Engineer: The target is an Hpt domain-containing protein from Bdellovibrionota: MKKMTIRIPSEMADIAPAYLEKRKRDLEGLKDALNRKDFEFISKLAHKTKGTAGGYGFTEMGNLAKALELAAKSGNYAETDEAFGHFHCHVESVEIEAQRFMSGTPRKV

The starting nanobody is: QVQLQESGGGLVQAGGSLRLSCAASGSISSSNIYTWYRQAPGKQREWVATMFSSGRTYYASSVEGRFTLSRDNAKNTVYLQMNSLKPEDTAVYYCNLLTRRGMYWGQGTQVTVSS

Backbone model:
Amino acid sequence: MKKMTIRIPSEMADIAPAYLEKRKRDLEGLKDALNRKDFEFISKLAHKTKGTAGGYGFTEMGNLAKALELAAKSGNYAETDEAFGHFHCHVESVEIEAQRFMSGTPRKV
Amino acid sequence: QVQLQESGGGLVQAGGSLRLSCAASGSISSSNIYTWYRQAPGKQREWVATMFSSGRTYYASSVEGRFTLSRDNAKNTVYLQMNSLKPEDTAVYYCNLLTRRGMYWGQGTQVTVSS
Repeated sequence: MKKMTIRIPSEMADIAPAYLEKRKRDLEGLKDALNRKDFEFISKLAHKTKGTAGGYGFTEMGNLAKALELAAKSGNYAETDEAFGHFHCHVESVEIEAQRFMSGTPRKV
Repeated sequence: QVQLQESGGGLVQAGGSLRLSCAASGSISSSNIYTWYRQAPGKQREWVATMFSSGRTYYASSVEGRFTLSRDNAKNTVYLQMNSLKPEDTAVYYCNLLTRRGMYWGQGTQVTVSS
């Protein structure tokens, strides 16, 4: 799986890593919920991620969360599993350039 | 690597129809999700419609009943049929493709609906 480096606005440099770590921790809970077919839990968490991710600089994560929300709201296991797979892959592959982050000013990749 | 090419945009009178195409080139996994977004000047990008690998489609309430997604798997192309167009539908329309290898965007195609 290819790693993806994200440019982070300088004003978000202090908080974006913590946001990403929380989303990585969500993956296990989302997987467990999918196994239980707890679509309401999945849709609520996806909705929150959709609404917040862009503000932390994770625009692609927000788009993936929209797809996950749509599938979960439909109650369709196969579609939710598909959307979760894409979301999981992306969240695991994202990295923030440590040097840009430590300087407080994002640099173009 | 996947590349997306949107086409079919243009100028149309209110009440008219257009069909947008999103042609994907390259290797595309069997697990793929196509989404159309649109962005009007000065507004945030807005979700329009999504098609899952199963062929099942979902639409924003503002376009439901007027817009229809379909696809031709042999051509790796998704179509957005837009009927009963309104001036509010004026925007640049973007195709997005989620695959196991990544997320891809097209360049966008302009749709302008005159009153």

Analyst: Every structure and effect on binding here comes from computation rather than experiment.

Engineer: Numbering each chain sequentially, what does the binder mutation I33V do?

Analyst: I33 in CDR1 rests against target E82, A83 and H86. The candidate is expected to be a weaker binder. It has no reliable pose, so a packing gap left by the smaller valine is only a guess.

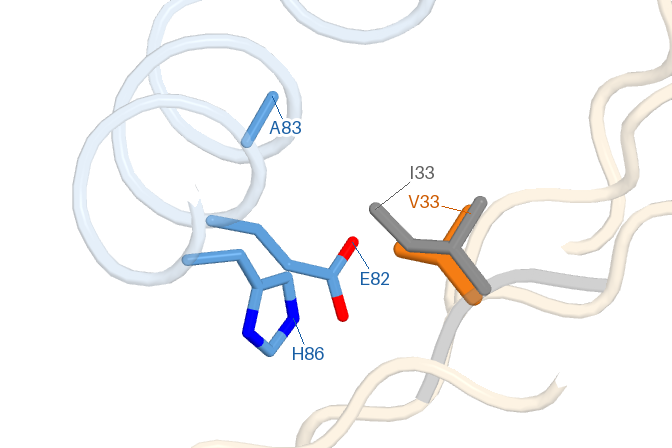
I33V beside target E82, A83 and H86, with the old side chain gray, the new orange and target residues blue. These views use one predicted model apiece and draw its polar contacts as dashes; the text counts only contacts that most of the models share.

Engineer: And R101G in CDR3?

Analyst: R101 has no stable target contact. The mutation is predicted to boost binding and joins the baseline, the design that subsequent candidates build on. Glycine makes no lasting contact either, so contacts don't explain the gain.

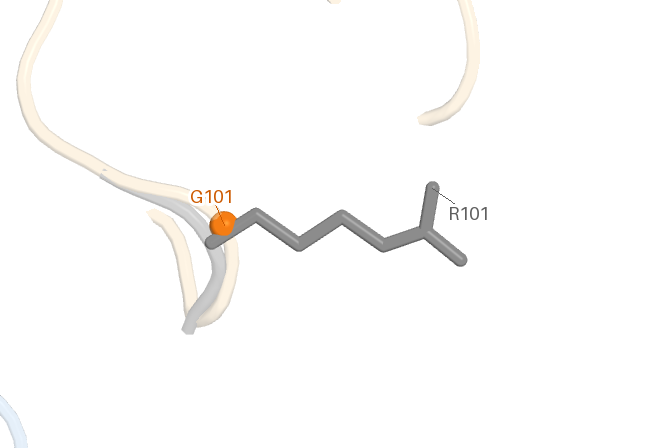
R101G, with no target residue near enough to draw.

Engineer: What about S31R?

Analyst: S31 in CDR1 hydrogen-bonds to target E82 and H86. Predicted binding is about the same, so serine stays. Arginine forms a salt bridge with target D81 and a backbone hydrogen bond to H86, while binder Y37 loses target N63. Gains and losses may cancel.

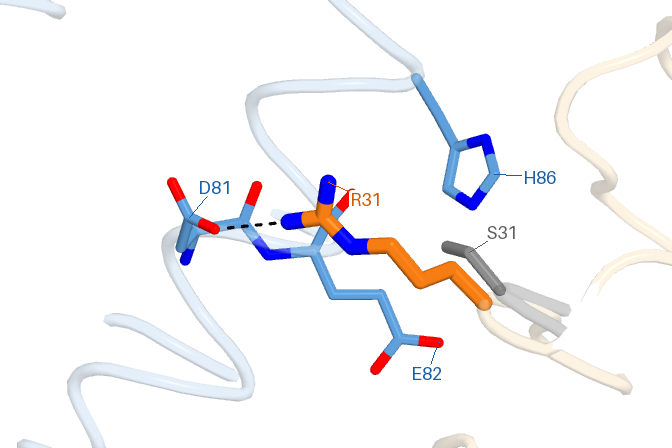
S31R with target D81, E82 and H86.

Engineer: How does S31G/I33V fare?

Analyst: Together, the original residues touch target E82, A83 and H86. This candidate is far less likely to bind, by the model. No dependable pose emerges. Valine is already unfavorable alone, and removing serine's hydroxyl may compound that.

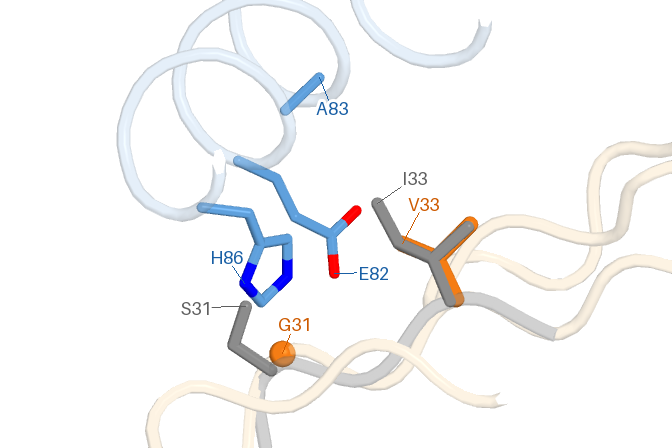
S31G/I33V with target E82, A83 and H86.

Engineer: And S31T, at that same serine bonded to target E82 and H86?

Analyst: It is predicted to diminish binding. Threonine only grazes both residues. It retains a hydroxyl, but its branching may prevent the same hydrogen-bond geometry.

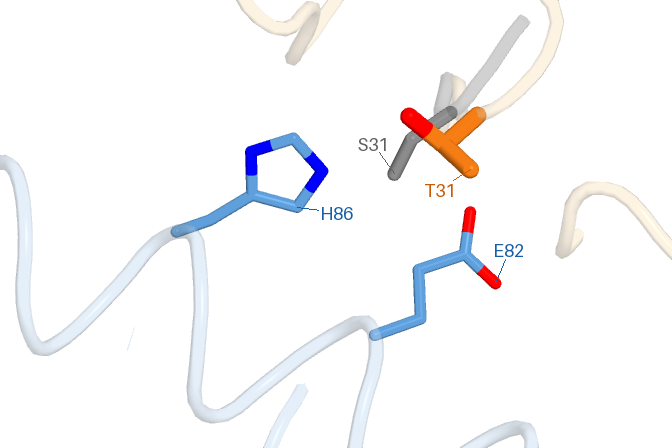
S31T with target E82 and H86.

Engineer: What happens with G102H?

Analyst: G102 in CDR3 has no consistent target partner. The candidate is expected to be a stronger binder and becomes the baseline. Histidine lies against target K2 and hydrogen-bonds to its backbone, plausibly extending the interface. Binder G101 takes over from T99 in bonding through its backbone to target H86, and binder M103 gains target N63.

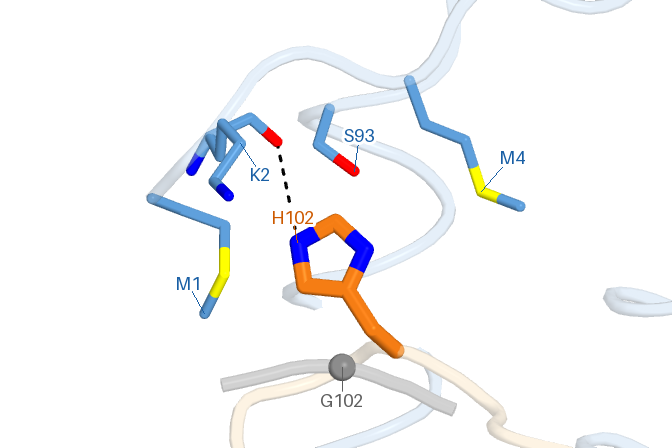
G102H with target M1, K2, M4 and S93.

Engineer: How about T50I/S54R in CDR2?

Analyst: T50 touches target L70, and S54 hydrogen-bonds to target E79. By the model, this candidate is less likely to bind. Isoleucine shifts to target A67, arginine finds no stable partner, and binder G101 loses its bond to target H86. The lost hydrogen bonds may matter, but neither mutation can be blamed alone.

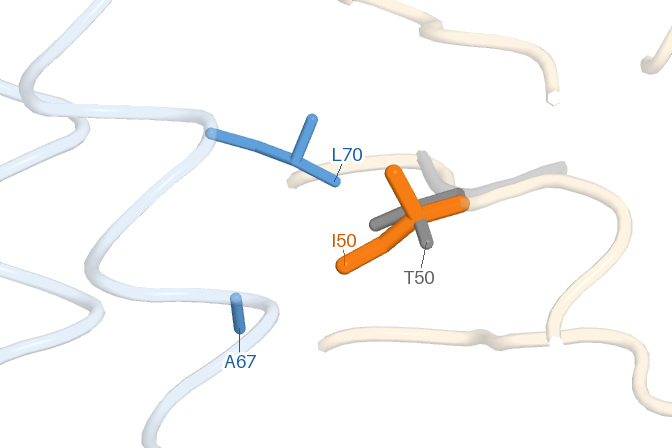
T50I with target A67 and L70.

Engineer: What does R100K do?

Analyst: R100 in CDR3 only brushes target H86 and C89. Expected binding hardly changes, so arginine stays. Lysine's backbone hydrogen-bonds to target H86, and its similarly long, positive side chain may make it an even exchange.

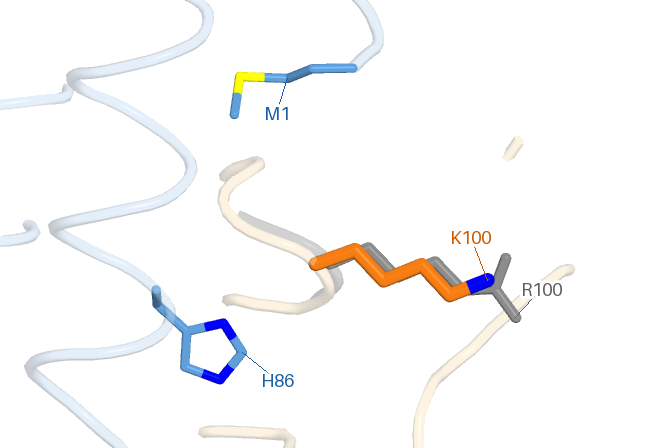
R100K with target M1 and H86.

Engineer: And N32V?

Analyst: The backbone of N32 in CDR1 hydrogen-bonds to target E82. Valine is predicted to boost binding and is carried forward. It scarcely reaches E82, and binder I33 loses target A83, so the contacts don't account for the improvement.

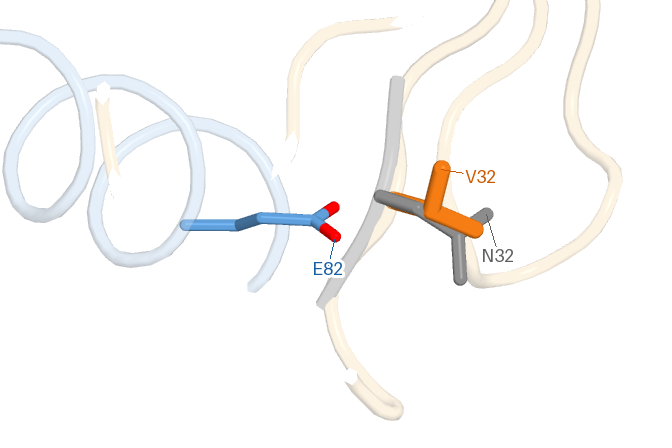
N32V with target E82.

Engineer: What about S54W, replacing the serine bonded to target E79?

Analyst: That is expected to be a much weaker binder. Tryptophan spreads over target A78, E79 and E82, but the hydrogen bond disappears. This acidic patch probably suits a small hydroxyl better than a bulky ring.

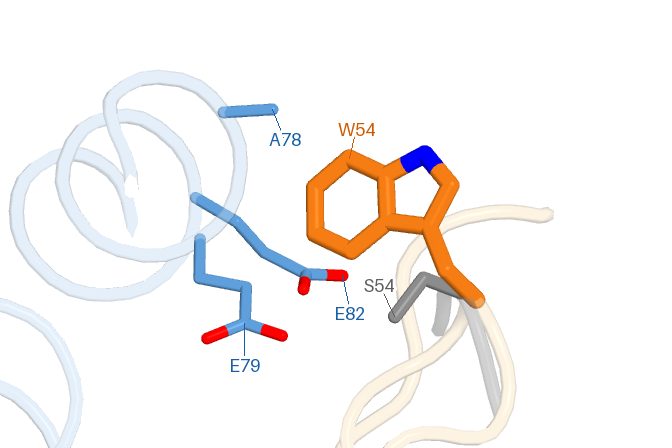
S54W with target A78, E79 and E82.

Engineer: How does M103F do?

Analyst: M103 in CDR3 lies against target E60, N63 and L64. The mutation is predicted to diminish binding sharply. Phenylalanine touches the same residues, so contacts alone give no reason. A rigid ring may fit less well than flexible methionine.

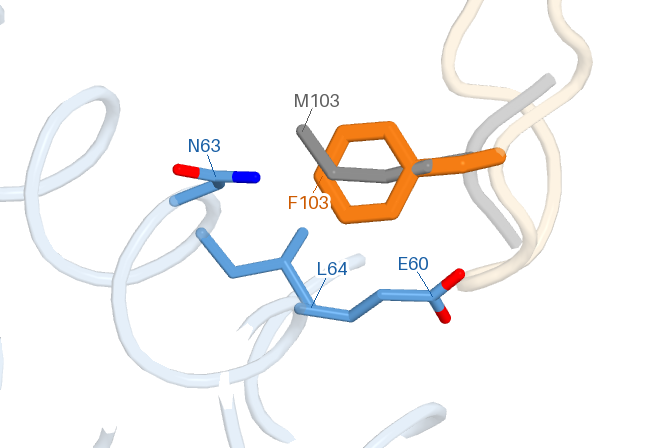
M103F with target E60, N63 and L64.

Engineer: And R100L, where arginine skims target H86 and C89?

Analyst: The model makes it less likely to bind. Leucine's contact is just as faint, and binder S31 loses a backbone hydrogen bond to target H86. Since lysine is tolerated, positive charge or polarity may be useful here.

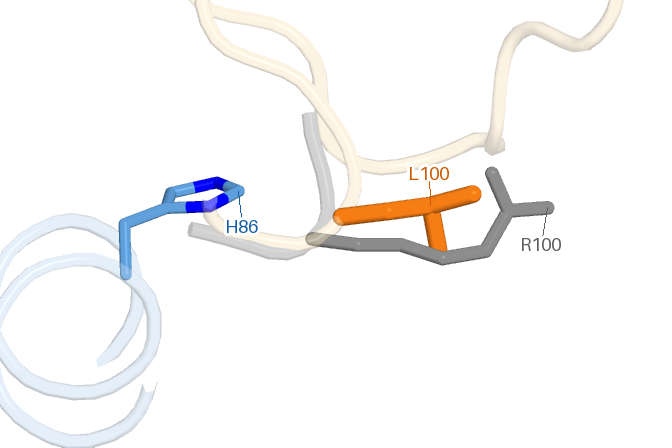
R100L with target H86.

Engineer: What does F52I do?

Analyst: F52 in CDR2 sits against target A71 and E79. A far weaker binder is expected. The candidate cannot be placed confidently, but the broad aromatic ring may provide packing that isoleucine cannot.

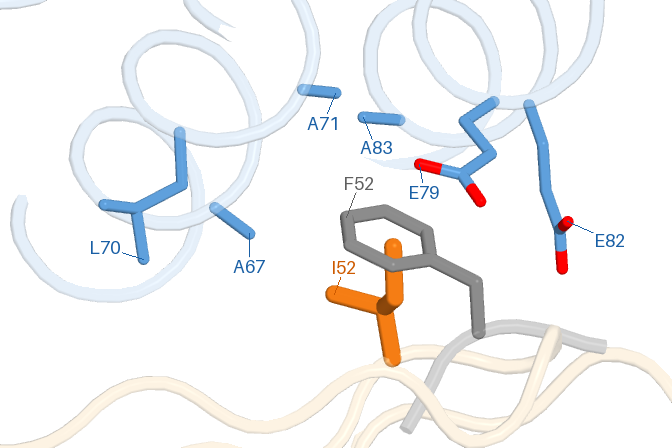
F52I with target A67, L70, A71, E79, E82 and A83.

Engineer: And F52K, replacing that same ring against target A71 and E79?

Analyst: It is predicted to diminish binding greatly, again without a reliable pose. Neither a branched hydrophobic residue nor a long positive one substitutes, which suggests the ring's shape matters.

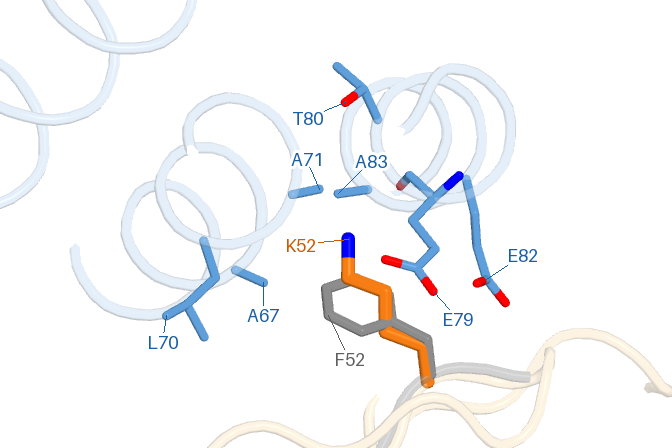
F52K laid onto the earlier design's pose, with nearby target residues including A71 and E79.

Engineer: What about Y58L?

Analyst: Y58 in CDR2 contacts target L70 and S74 and hydrogen-bonds to S74 and E79. The candidate is much less likely to bind, by the model. Leucine keeps only target L70, which binder T50 now loses, although binder M103 gains a backbone bond to target E60. Tyrosine probably matters for both its reach and its hydroxyl.

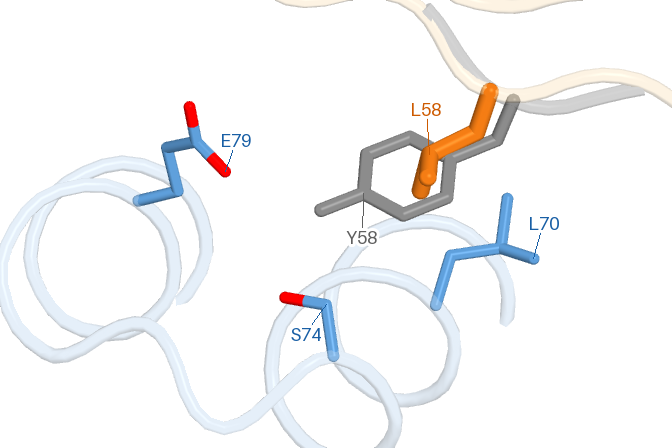
Y58L with target L70, S74 and E79.

Engineer: How does R56T fare?

Analyst: R56 in CDR2 leans on target E79. Predicted binding is essentially unchanged, and the baseline stands. Threonine touches E79 and hydrogen-bonds to it, so a neutral polar residue seems sufficient.

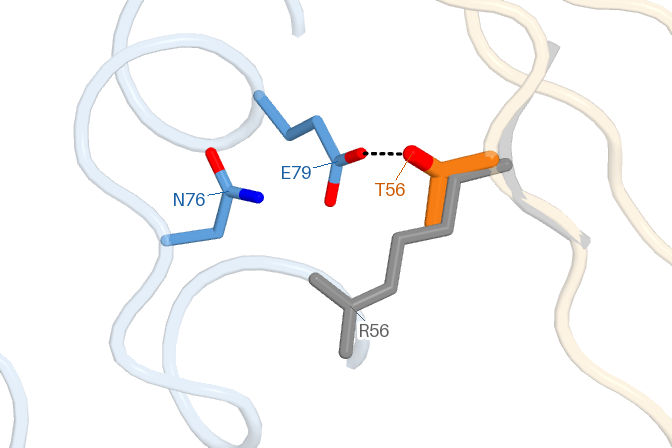
R56T with target N76 and E79.

Engineer: And T99R/M103S in CDR3?

Analyst: T99 grazes target H86, while M103 contacts target E60, N63 and L64. This candidate is expected to be a stronger binder and becomes the baseline. Arginine still only brushes H86, while serine touches and hydrogen-bonds to E60. Binder S31 loses its hydrogen bonding to target H86. The new E60 bond may help, but neither mutation's effect is isolated.

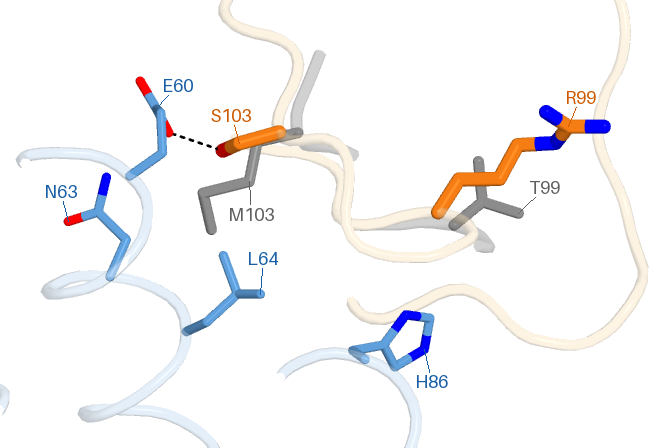
T99R/M103S with target E60, N63, L64 and H86.

Engineer: Which design is best overall?

Analyst: N32V/T99R/R101G/G102H/M103S, which has a confidently modelled interface and is expected to be a far stronger binder than the start: QVQLQESGGGLVQAGGSLRLSCAASGSISSSVIYTWYRQAPGKQREWVATMFSSGRTYYASSVEGRFTLSRDNAKNTVYLQMNSLKPEDTAVYYCNLLRRGHSYWGQGTQVTVSS

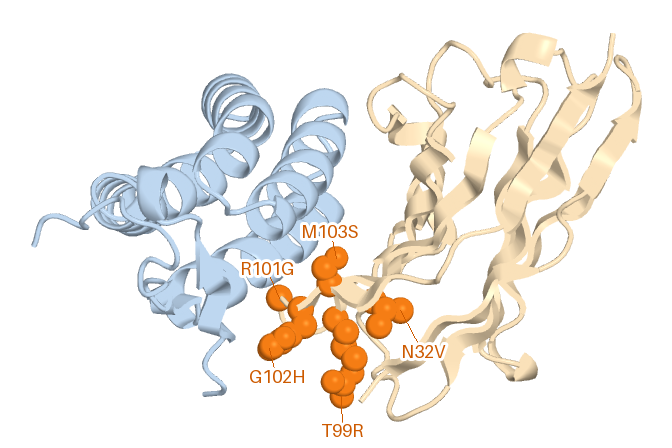
The whole final complex, with the target pale blue, the binder pale orange and side chains that differ from the start as orange spheres.

Engineer: So what does this target want from a binder?

Analyst: The predictions favor close packing on its helices, together with hydrogen bonds to their glutamates. CDR2 carries much of this: aromatic F52 against target A71 and E79, the ring and hydroxyl of Y58 at target S74 and E79, and small polar S53 and S54 at target E82 and E79, respectively. Binder position 56 accepts arginine or threonine. In CDR1, isoleucine is preferred to valine at 33, against target E82 and H86.

CDR3 appears more adaptable. The favored version has arginine or lysine at 100, G101 bonding through its backbone to target H86 and H90, H102 against target M4, and S103 at target E60, accompanied by binder R99. Framework residues R45, W47 and W105 also make contact, though their importance is untested. Valine is favored at binder position 32 without a clear structural reason.

The predictions argue against replacing the binder's aromatics at 52 and 58, shortening I33, putting bulky rings at 54 or 103, and using threonine at 31 or leucine at 100.